User: What surface does this minibinder cover on DevR (DosR), a bacterial transcriptional regulator?

Target: MLIFVKDPTTPITVAVVNDYPIVVAGVAHLLASDPRITVVEHAANTTPRSRVDIALFDTFAAGDHLENDVIPLLEAPYIGKVIIYSWDPQDAHARQAMALGAAGFLDKRISAEQLADALISIHTGKHTHIQAPDHTTPGVKKWPGQTAGLSPREAEVVALITQGFTNDQIAQSCYLSINSVKSYIRSAYRKMGVERRSQAVLWGIQNGMQPQTIRTSI

Starting binder: DFEDELKKFSKEQKLYILSTLIRMSKYEYLEVRDAIIKKGSDDFKKLKEAKDEVLYYQKLYERVMR

Computed backbone of the complex, before any changes:
């Protein structure tokens, strides 16, 4: 059996795809003090260009078709493993990505220490999936719009609106009915204090709903 | 007022916002047009309103580019 594993003293290299670091606790920040892991690239709506051990794919506000976003990562010979990072244990994107060949799934509710340990465990082949218990760390997870009272799903819908998605595209991307999307929009708009989609786009930019990009302008 | 709110953003942010709204309003225009041509809708007022919205955002975009 031939195993190609990096020297344990060499940091695991990670590319973060579609990270939303509007709260202090973005992935790079969470991992900054852990010498076993180095975040070397952030990519938004594109495949990382760096050679990395792990591509950590954030399903929050993912594009129209998950396979269009994940398959290029899985096919890139310079990416070791693709790991899904999600708020929702029932996330259809996570299940689809695992079926496509992702090496693991991580719940965004896990602590920084748990995240680092999980990345190492998946890299060495010991685990394929880790999910934190919701009741052990109350209220520690952050998402865009939380301070305005948006639920994670509402925030996800508003982030997609900020990227210019139609209601049909949001429904398809989130595996929701069109009526559910409209309901989330109505609830989110009330909480945000906006009445029109154009106002929601402006609000989203002001509240970190644009995914992080590395020196890329629109 | 949308234009007053838009003034609060940097030039780069304004261009992103307007390009996003142009794309969104073009999708709406095409959907309304398709409903008329292919599905027998007669909602020509909505078609005009969608077209006017595209032109409005395009005009603002050009102004910001100057």
């Amino acid at each position: 059996m031939l195993i190609f594993v990096k020297d344990p003293t060499t940091p695991i290299t990670v590319a973060v795809v579609n990270d939303y670091p509007i709260v202090v606790a973005g992935v790079a920040h969470l991992l900054a003090s852990d010498p076993r892991i180095t975040v070397v690239e952030h990519a938004a709506n594109t495949t990382p260009r760096s050679r990395v051990d792990i591509a950590l794919f954030d399903t929050f506000a993912a594009g129209d078709h998950l396979e269009n976003d994940v398959i290029p990562l899985l096919e890139a010979p310079y990416i070791g493993k693709v790991i899904i990072y999600s708020w929702d244990p029932q996330d259809a994107h996570a299940r689809q990505a695992m079926a496509l060949g992702a090496a693991g799934f991580l719940d965004k509710r896990i602590s920084a220490e748990q995240l680092a340990d999980a990345l190492i465990s998946i890299h060495t082949g010991k685990h394929t999936h880790i999910q934190a218990p919701d009741h052990t760390t109350p209220g520690v997870k952050k998402w865009p719009g939380q301070t305005a009272g948006l639920s994670p799903r509402e925030a996800e819908v508003v982030a997609l609106i900020t990227q210019g998605f139609t209601n049909d595209q949001i429904a398809q991307s989130c595996y929701l009915s069109i009526n559910s999307v409209k309901s989330y929009i109505r609830s989110a708009y009330r909480k945000m204090g906006v009445e029109r989609r154009s106002q929601a786009v402006l609000w989203g930019i002001q509240n970190g709903m644009q995914p992080q990009t590395i020196r890329t302008s629109i | 007022d949308f234009e007053d709110e838009l003034k609060k953003f940097s030039k780069e942010q304004k261009l992103y916002i307007l390009s996003t709204l142009i794309r969104m309003s073009k999708y709406e225009y095409l959907e309304v047009r398709d409903a008329i041509i292919k599905k027998g809708s007669d909602d020509f007022k909505k078609l005009k309103e969608a077209k006017d919205e595209v032109l409005y955002y395009q005009k603002l975009y050009e102004r910001v580019m100057r």

Reply: It covers a largely nonpolar helical face, including target S198, V201, L202 and I205, and the neighbouring stretch from T162 to T166, mainly with its second helix. All structures and binding effects here are computed, not measured.

User: Trial 1 makes binder substitutions S19P and Y27Q. S19 has no steady target contact, while Y27 rests on target T166. What happens?

Reply: Predicted affinity increases, making this the incumbent, the design that further substitutions build on. P19 has no steady contact either and Q27 only grazes T166, so the contacts leave the gain unexplained.

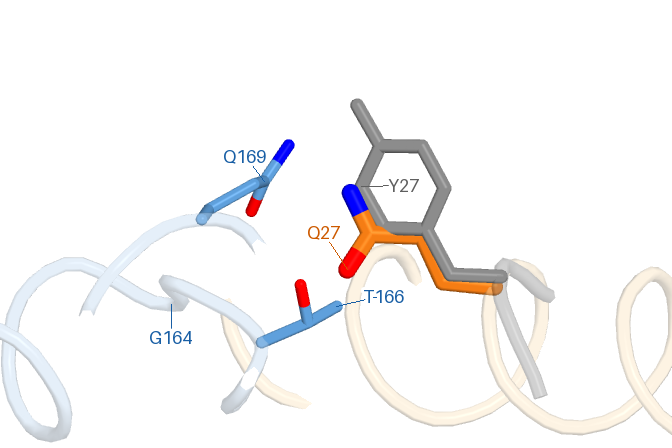
Y27Q, with the old side chain gray, the new one orange, and target G164, T166 and Q169 blue. Here and below, any dashes link polar atoms that lie close in one sampled model; the text follows the consensus of the predictions, so the two can differ.

User: Trial 2 reverses the substitution beside target T166 with Q27Y, and adds R66Q at a loop position lacking steady contact.

Reply: The pair is predicted to be tolerated, with little change, and the incumbent stays. Y27 regains its packing against T166 to no evident benefit, suggesting that S19P lies behind the earlier gain.

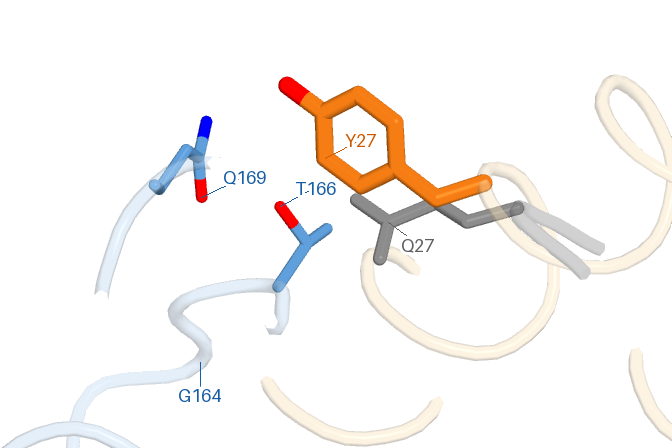
Q27Y beside target G164, T166 and Q169.

User: Trial 3 tries L21T and R23E. L21 lies against target S198 and V201, and R23 hydrogen-bonds to the backbone of target Q163.

Reply: Predicted affinity decreases sharply, and no reliable binding pose emerges. Threonine offers less nonpolar surface and glutamate cannot donate arginine's hydrogen bond, so either could be responsible.

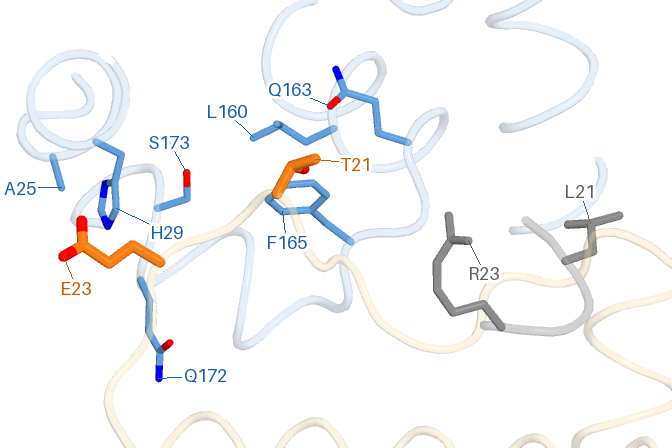
L21T and R23E laid onto the earlier pose, with target residues including L160, Q163 and F165.

User: Trial 4 pairs Y16V with T20I. Y16 hydrogen-bonds to the backbone of target T162 and touches I205, P211 and I214; T20 skims target T162 to G164.

Reply: This variant is inferior by the score. I20 settles against target T162 and V201, but V16 keeps only P211. Losing tyrosine's reach and hydroxyl probably outweighs the added packing.

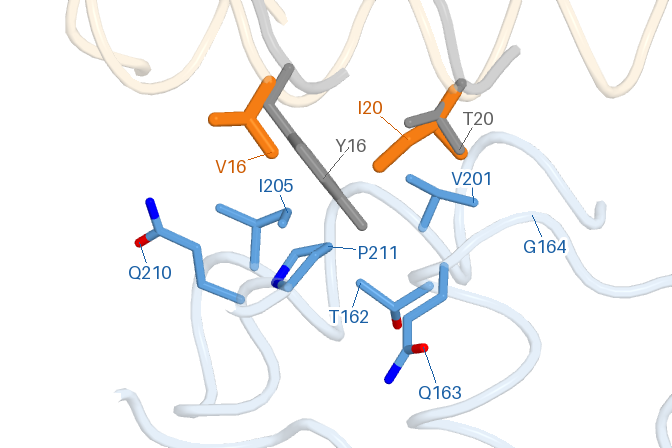
Y16V and T20I among target residues including T162, V201, I205 and P211.

User: What about Q13V and L21Y in trial 5? Q13 contacts target I205, and L21 covers target S198 and V201.

Reply: By the model, the design is far less likely to bind. It has no dependable pose; tyrosine may be too bulky for leucine's place, though Q13V could also contribute.

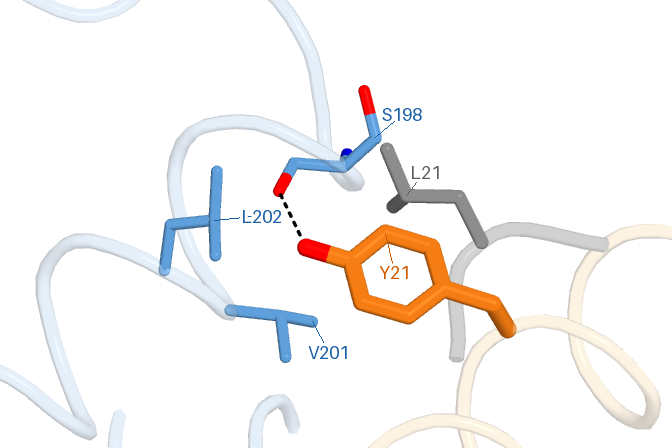
L21Y with target S198, V201 and L202.

User: Trial 6 makes F9H and Y16S. F9, in a binder loop, lies on target L202, I205 and Q206, while Y16 bridges target T162 and I205.

Reply: The pair is predicted to be very damaging, leaving the binder's placement uncertain. Both substitutions trade a large aromatic side chain for something smaller and more polar, probably a poor match for the nonpolar patch.

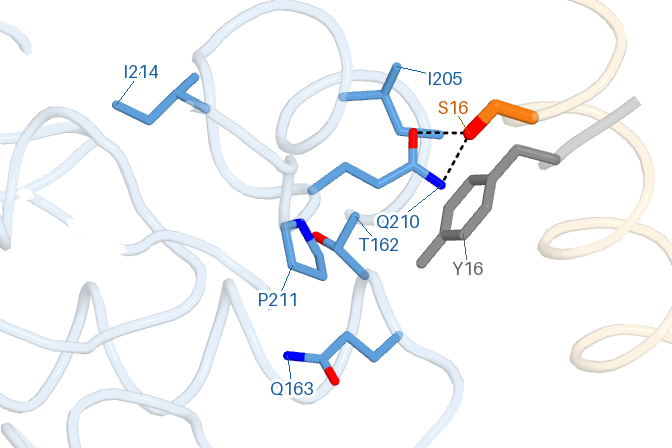
Y16S near target residues including T162, I205 and P211.

User: Trial 7 uses L21R and R23H, replacing the leucine over target V201 and the arginine bonded to target Q163.

Reply: This is computed to be strongly unfavorable. No trustworthy pose results, but a charge pressed against V201 is a plausible cost, which cannot be separated from the effect of R23H.

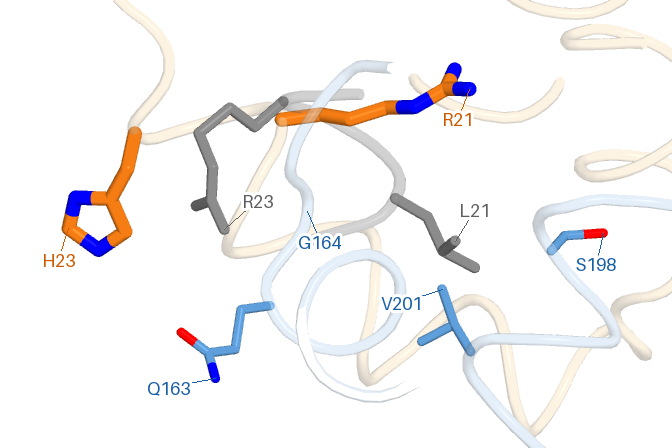
L21R and R23H overlaid on the earlier pose, with target Q163, G164, S198 and V201.

User: Trial 8 introduces I17Y and R23Y. I17 nestles against target L202 and I205, and R23 has its bond to target Q163.

Reply: Predicted affinity decreases steeply, and the binder cannot be placed with confidence. A ring at position 17 may crowd the target helix, although either tyrosine could be at fault.

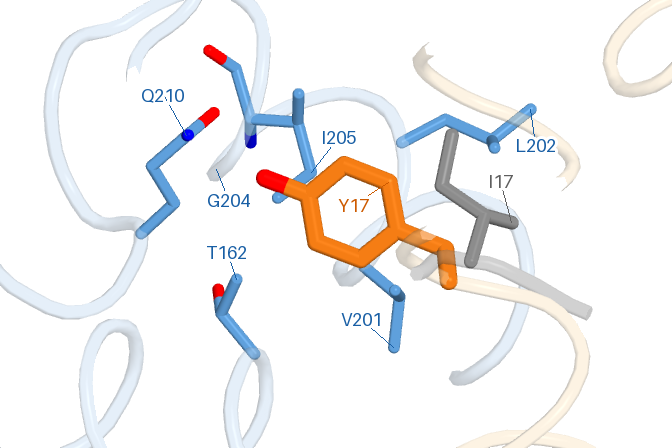
I17Y on the earlier pose, with target residues including V201, L202 and I205.

User: Trial 9 combines Q13L and Y57T. Q13 meets target I205, while Y57, on the binder's third helix, brushes target S198.

Reply: The result is far inferior by the score, with no reliable pose. Such modest contacts do not explain so large a loss.

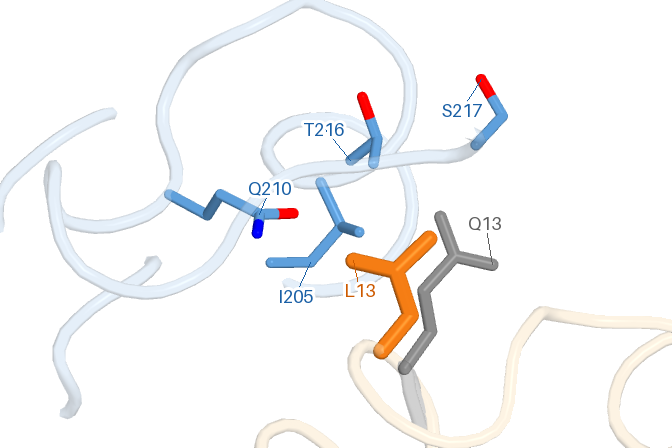
Q13L on the earlier pose, with target I205, Q210, T216 and S217.

User: Trial 10 makes T20V and R23K. T20 only skims target T162 to G164, where R23 bonds to the backbone.

Reply: The pair is predicted to be advantageous and joins the incumbent. V20 packs against target Q163 and V201, while K23 loses the hydrogen bond and only grazes Q163 and G164. Swapping threonine's hydroxyl for a methyl may suit V201, though neither substitution is tested alone.

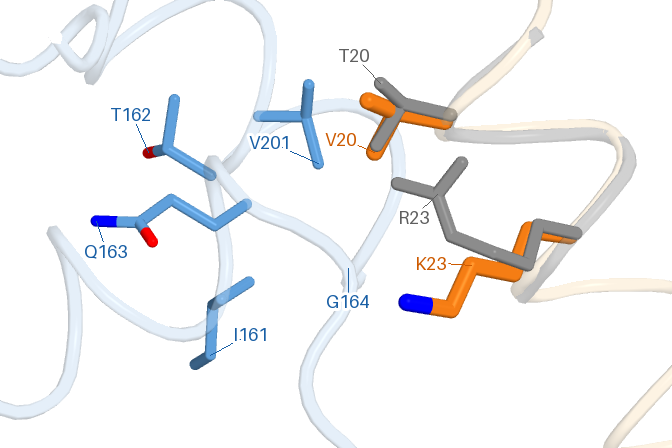
T20V and R23K with target I161 to G164 and V201.

User: Trial 11 brings M24H and I36Y. M24 touches target G164, R197 and V201; I36 has no steady contact.

Reply: This design is more likely to bind, by the model, and becomes the incumbent. H24 fits against target I161, G164 and R197, hydrogen-bonding to R197 and the I161 backbone. Those bonds are the likely reason, though an indirect effect of Y36, still off the interface, remains possible.

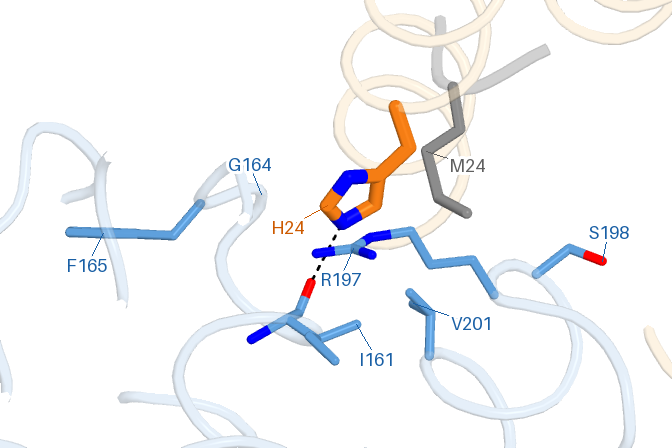
M24H among target residues including I161, G164 and R197.

User: Trial 12 tries V20A and E53D. V20 sits on target Q163 and V201, and E53, in the binder's third helix, forms a salt bridge with target R196.

Reply: Predicted affinity decreases. A20 makes only glancing contacts and D53 hardly reaches R196, so both side chains may be too short.

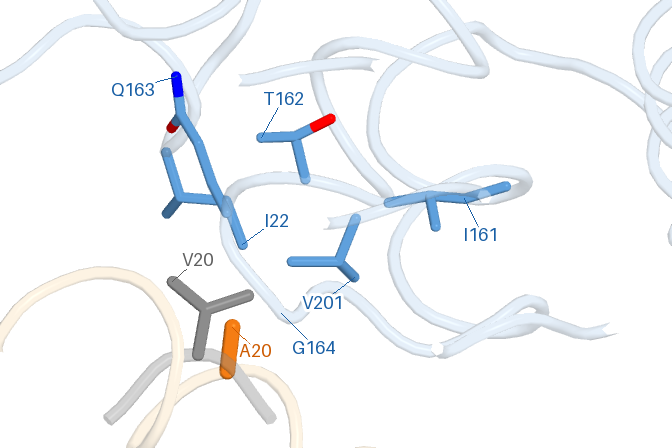
V20A near target residues including T162, Q163 and V201.

User: What of F2Y and H24R in trial 13? F2, in the binder's first helix, touches target L202, and H24 bonds to target I161 and R197.

Reply: They are computed to be highly unfavorable, and no pose is dependable. Arginine may be repelled by target R197, and the added hydroxyl may sit poorly beside L202.

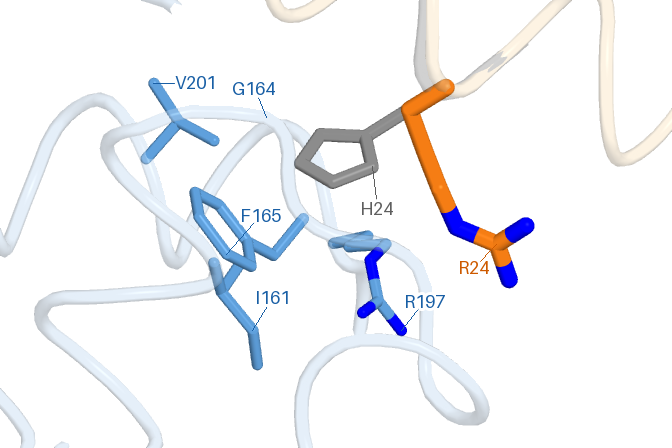
H24R on the earlier pose, with target residues including I161, G164 and R197.

User: Trial 14 changes that same histidine with H24D, and adds Q27T where glutamine now rests on target T166.

Reply: By the score, it is inferior to the incumbent. D24 forms a salt bridge with target R197 but loses histidine's packing and backbone bond, and T27 loses T166. Charge pairing apparently cannot make up for those contacts.

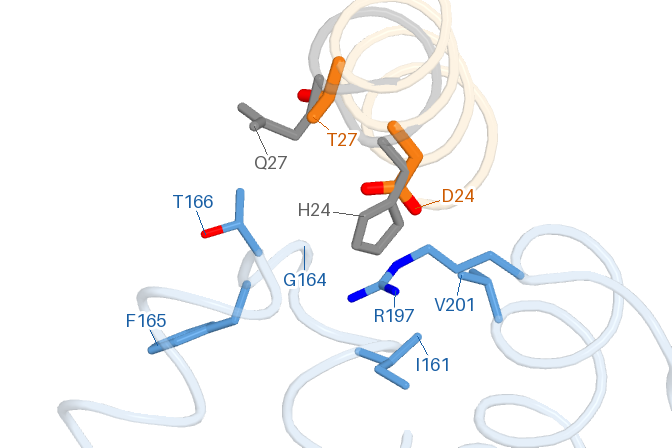
H24D and Q27T with target residues including I161, T166 and R197.

User: Trial 15 pairs F9R with L21Y. F9 covers target L202, I205 and Q206, and L21 covers target S198 and V201.

Reply: The model makes binding much less likely. R9 scarcely reaches I205, while Y21 keeps leucine's partners and bonds to the L202 backbone. The pose shifts, and binder F2, Q13 and Y16 each lose an interaction, probably costing more than the new contacts return.

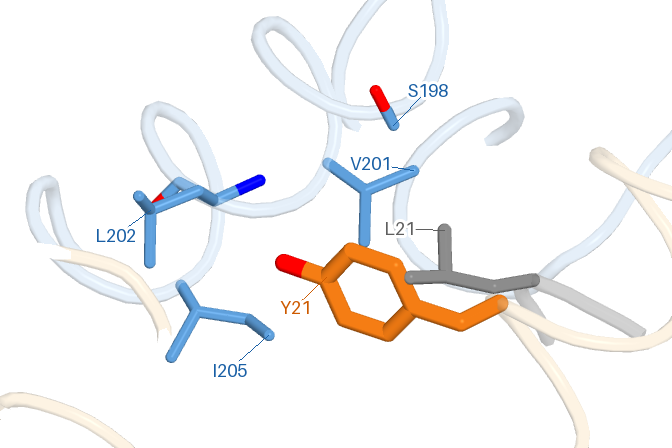
L21Y with target S198, V201, L202 and I205.

User: Trial 16 makes E5Y and F9I. E5, in the binder's first helix, grazes target L202, which F9 covers along with I205 and Q206.

Reply: These substitutions are predicted to be severely damaging. Y5 takes over I205 and Q206, but I9 has no steady contact, and binder Q13 and Y16 both lose I205. A ring supplied from elsewhere seems a poor replacement for F9.

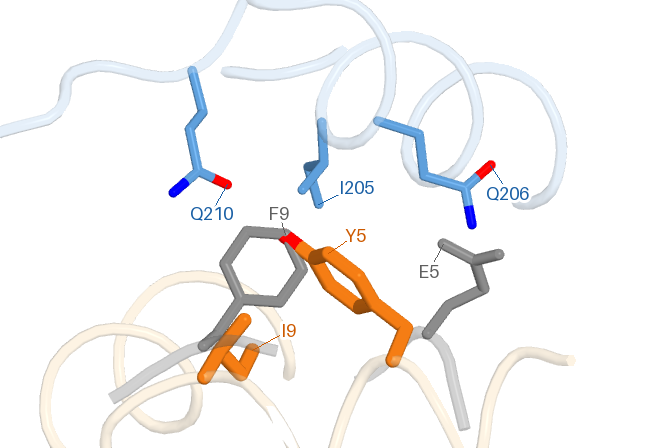
F9I and E5Y, with the old binder laid onto the new pose, beside target I205, Q206 and Q210.

User: Trial 17 combines V20A and Y57L. V20 contacts target Q163 and V201, and Y57 brushes target S198.

Reply: Predicted affinity decreases greatly, with no reliable pose. Alanine probably gives up packing again. Both trials that replace Y57 fare very poorly, hinting that it supports the binder's fold, though neither isolates it.

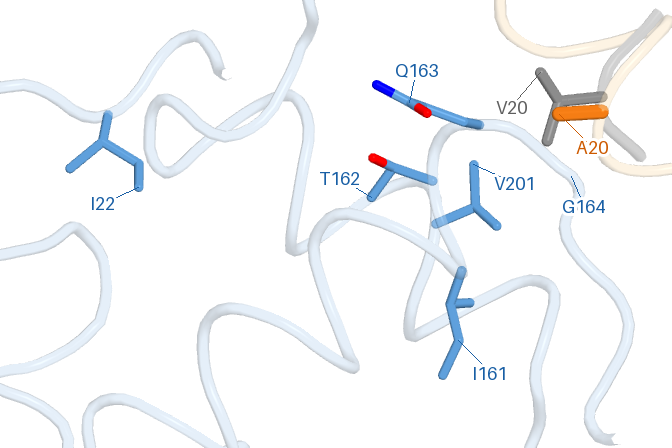
V20A with target residues including I161, Q163 and V201.

User: Which design is best overall, and what does this target want?

Reply: The trial 11 design, carrying S19P, T20V, R23K, M24H, Y27Q and I36Y, is far superior to the start by the score, with a confidently predicted interface.

Final binder: DFEDELKKFSKEQKLYILPVLIKHSKQEYLEVRDAYIKKGSDDFKKLKEAKDEVLYYQKLYERVMR

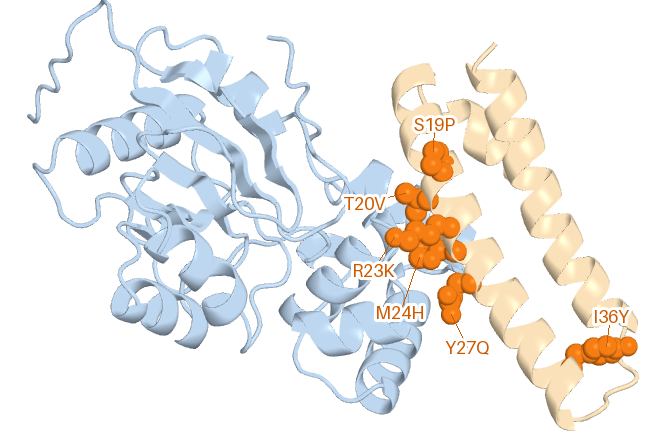
The final complex, target pale blue and binder pale orange, with side chains that differ from the start as orange spheres.

The predictions favor nonpolar cover for target V201, L202 and I205 from binder F2, F9, I17, V20 and L21, with Q13 alongside. They also favor rings that both pack and hydrogen-bond to the target backbone: binder Y16 at T162, and binder H24 at I161, where it also engages target R197. Binder E53 appears to have the length needed to reach target R196, and binder Y57 seems worth keeping.

Because substitutions come in pairs, single-position lessons are inferences. The predictions argue against shrinking binder positions 16 and 20, replacing F9, placing polar or bulky side chains at 21, enlarging 17, or putting either charge at 24.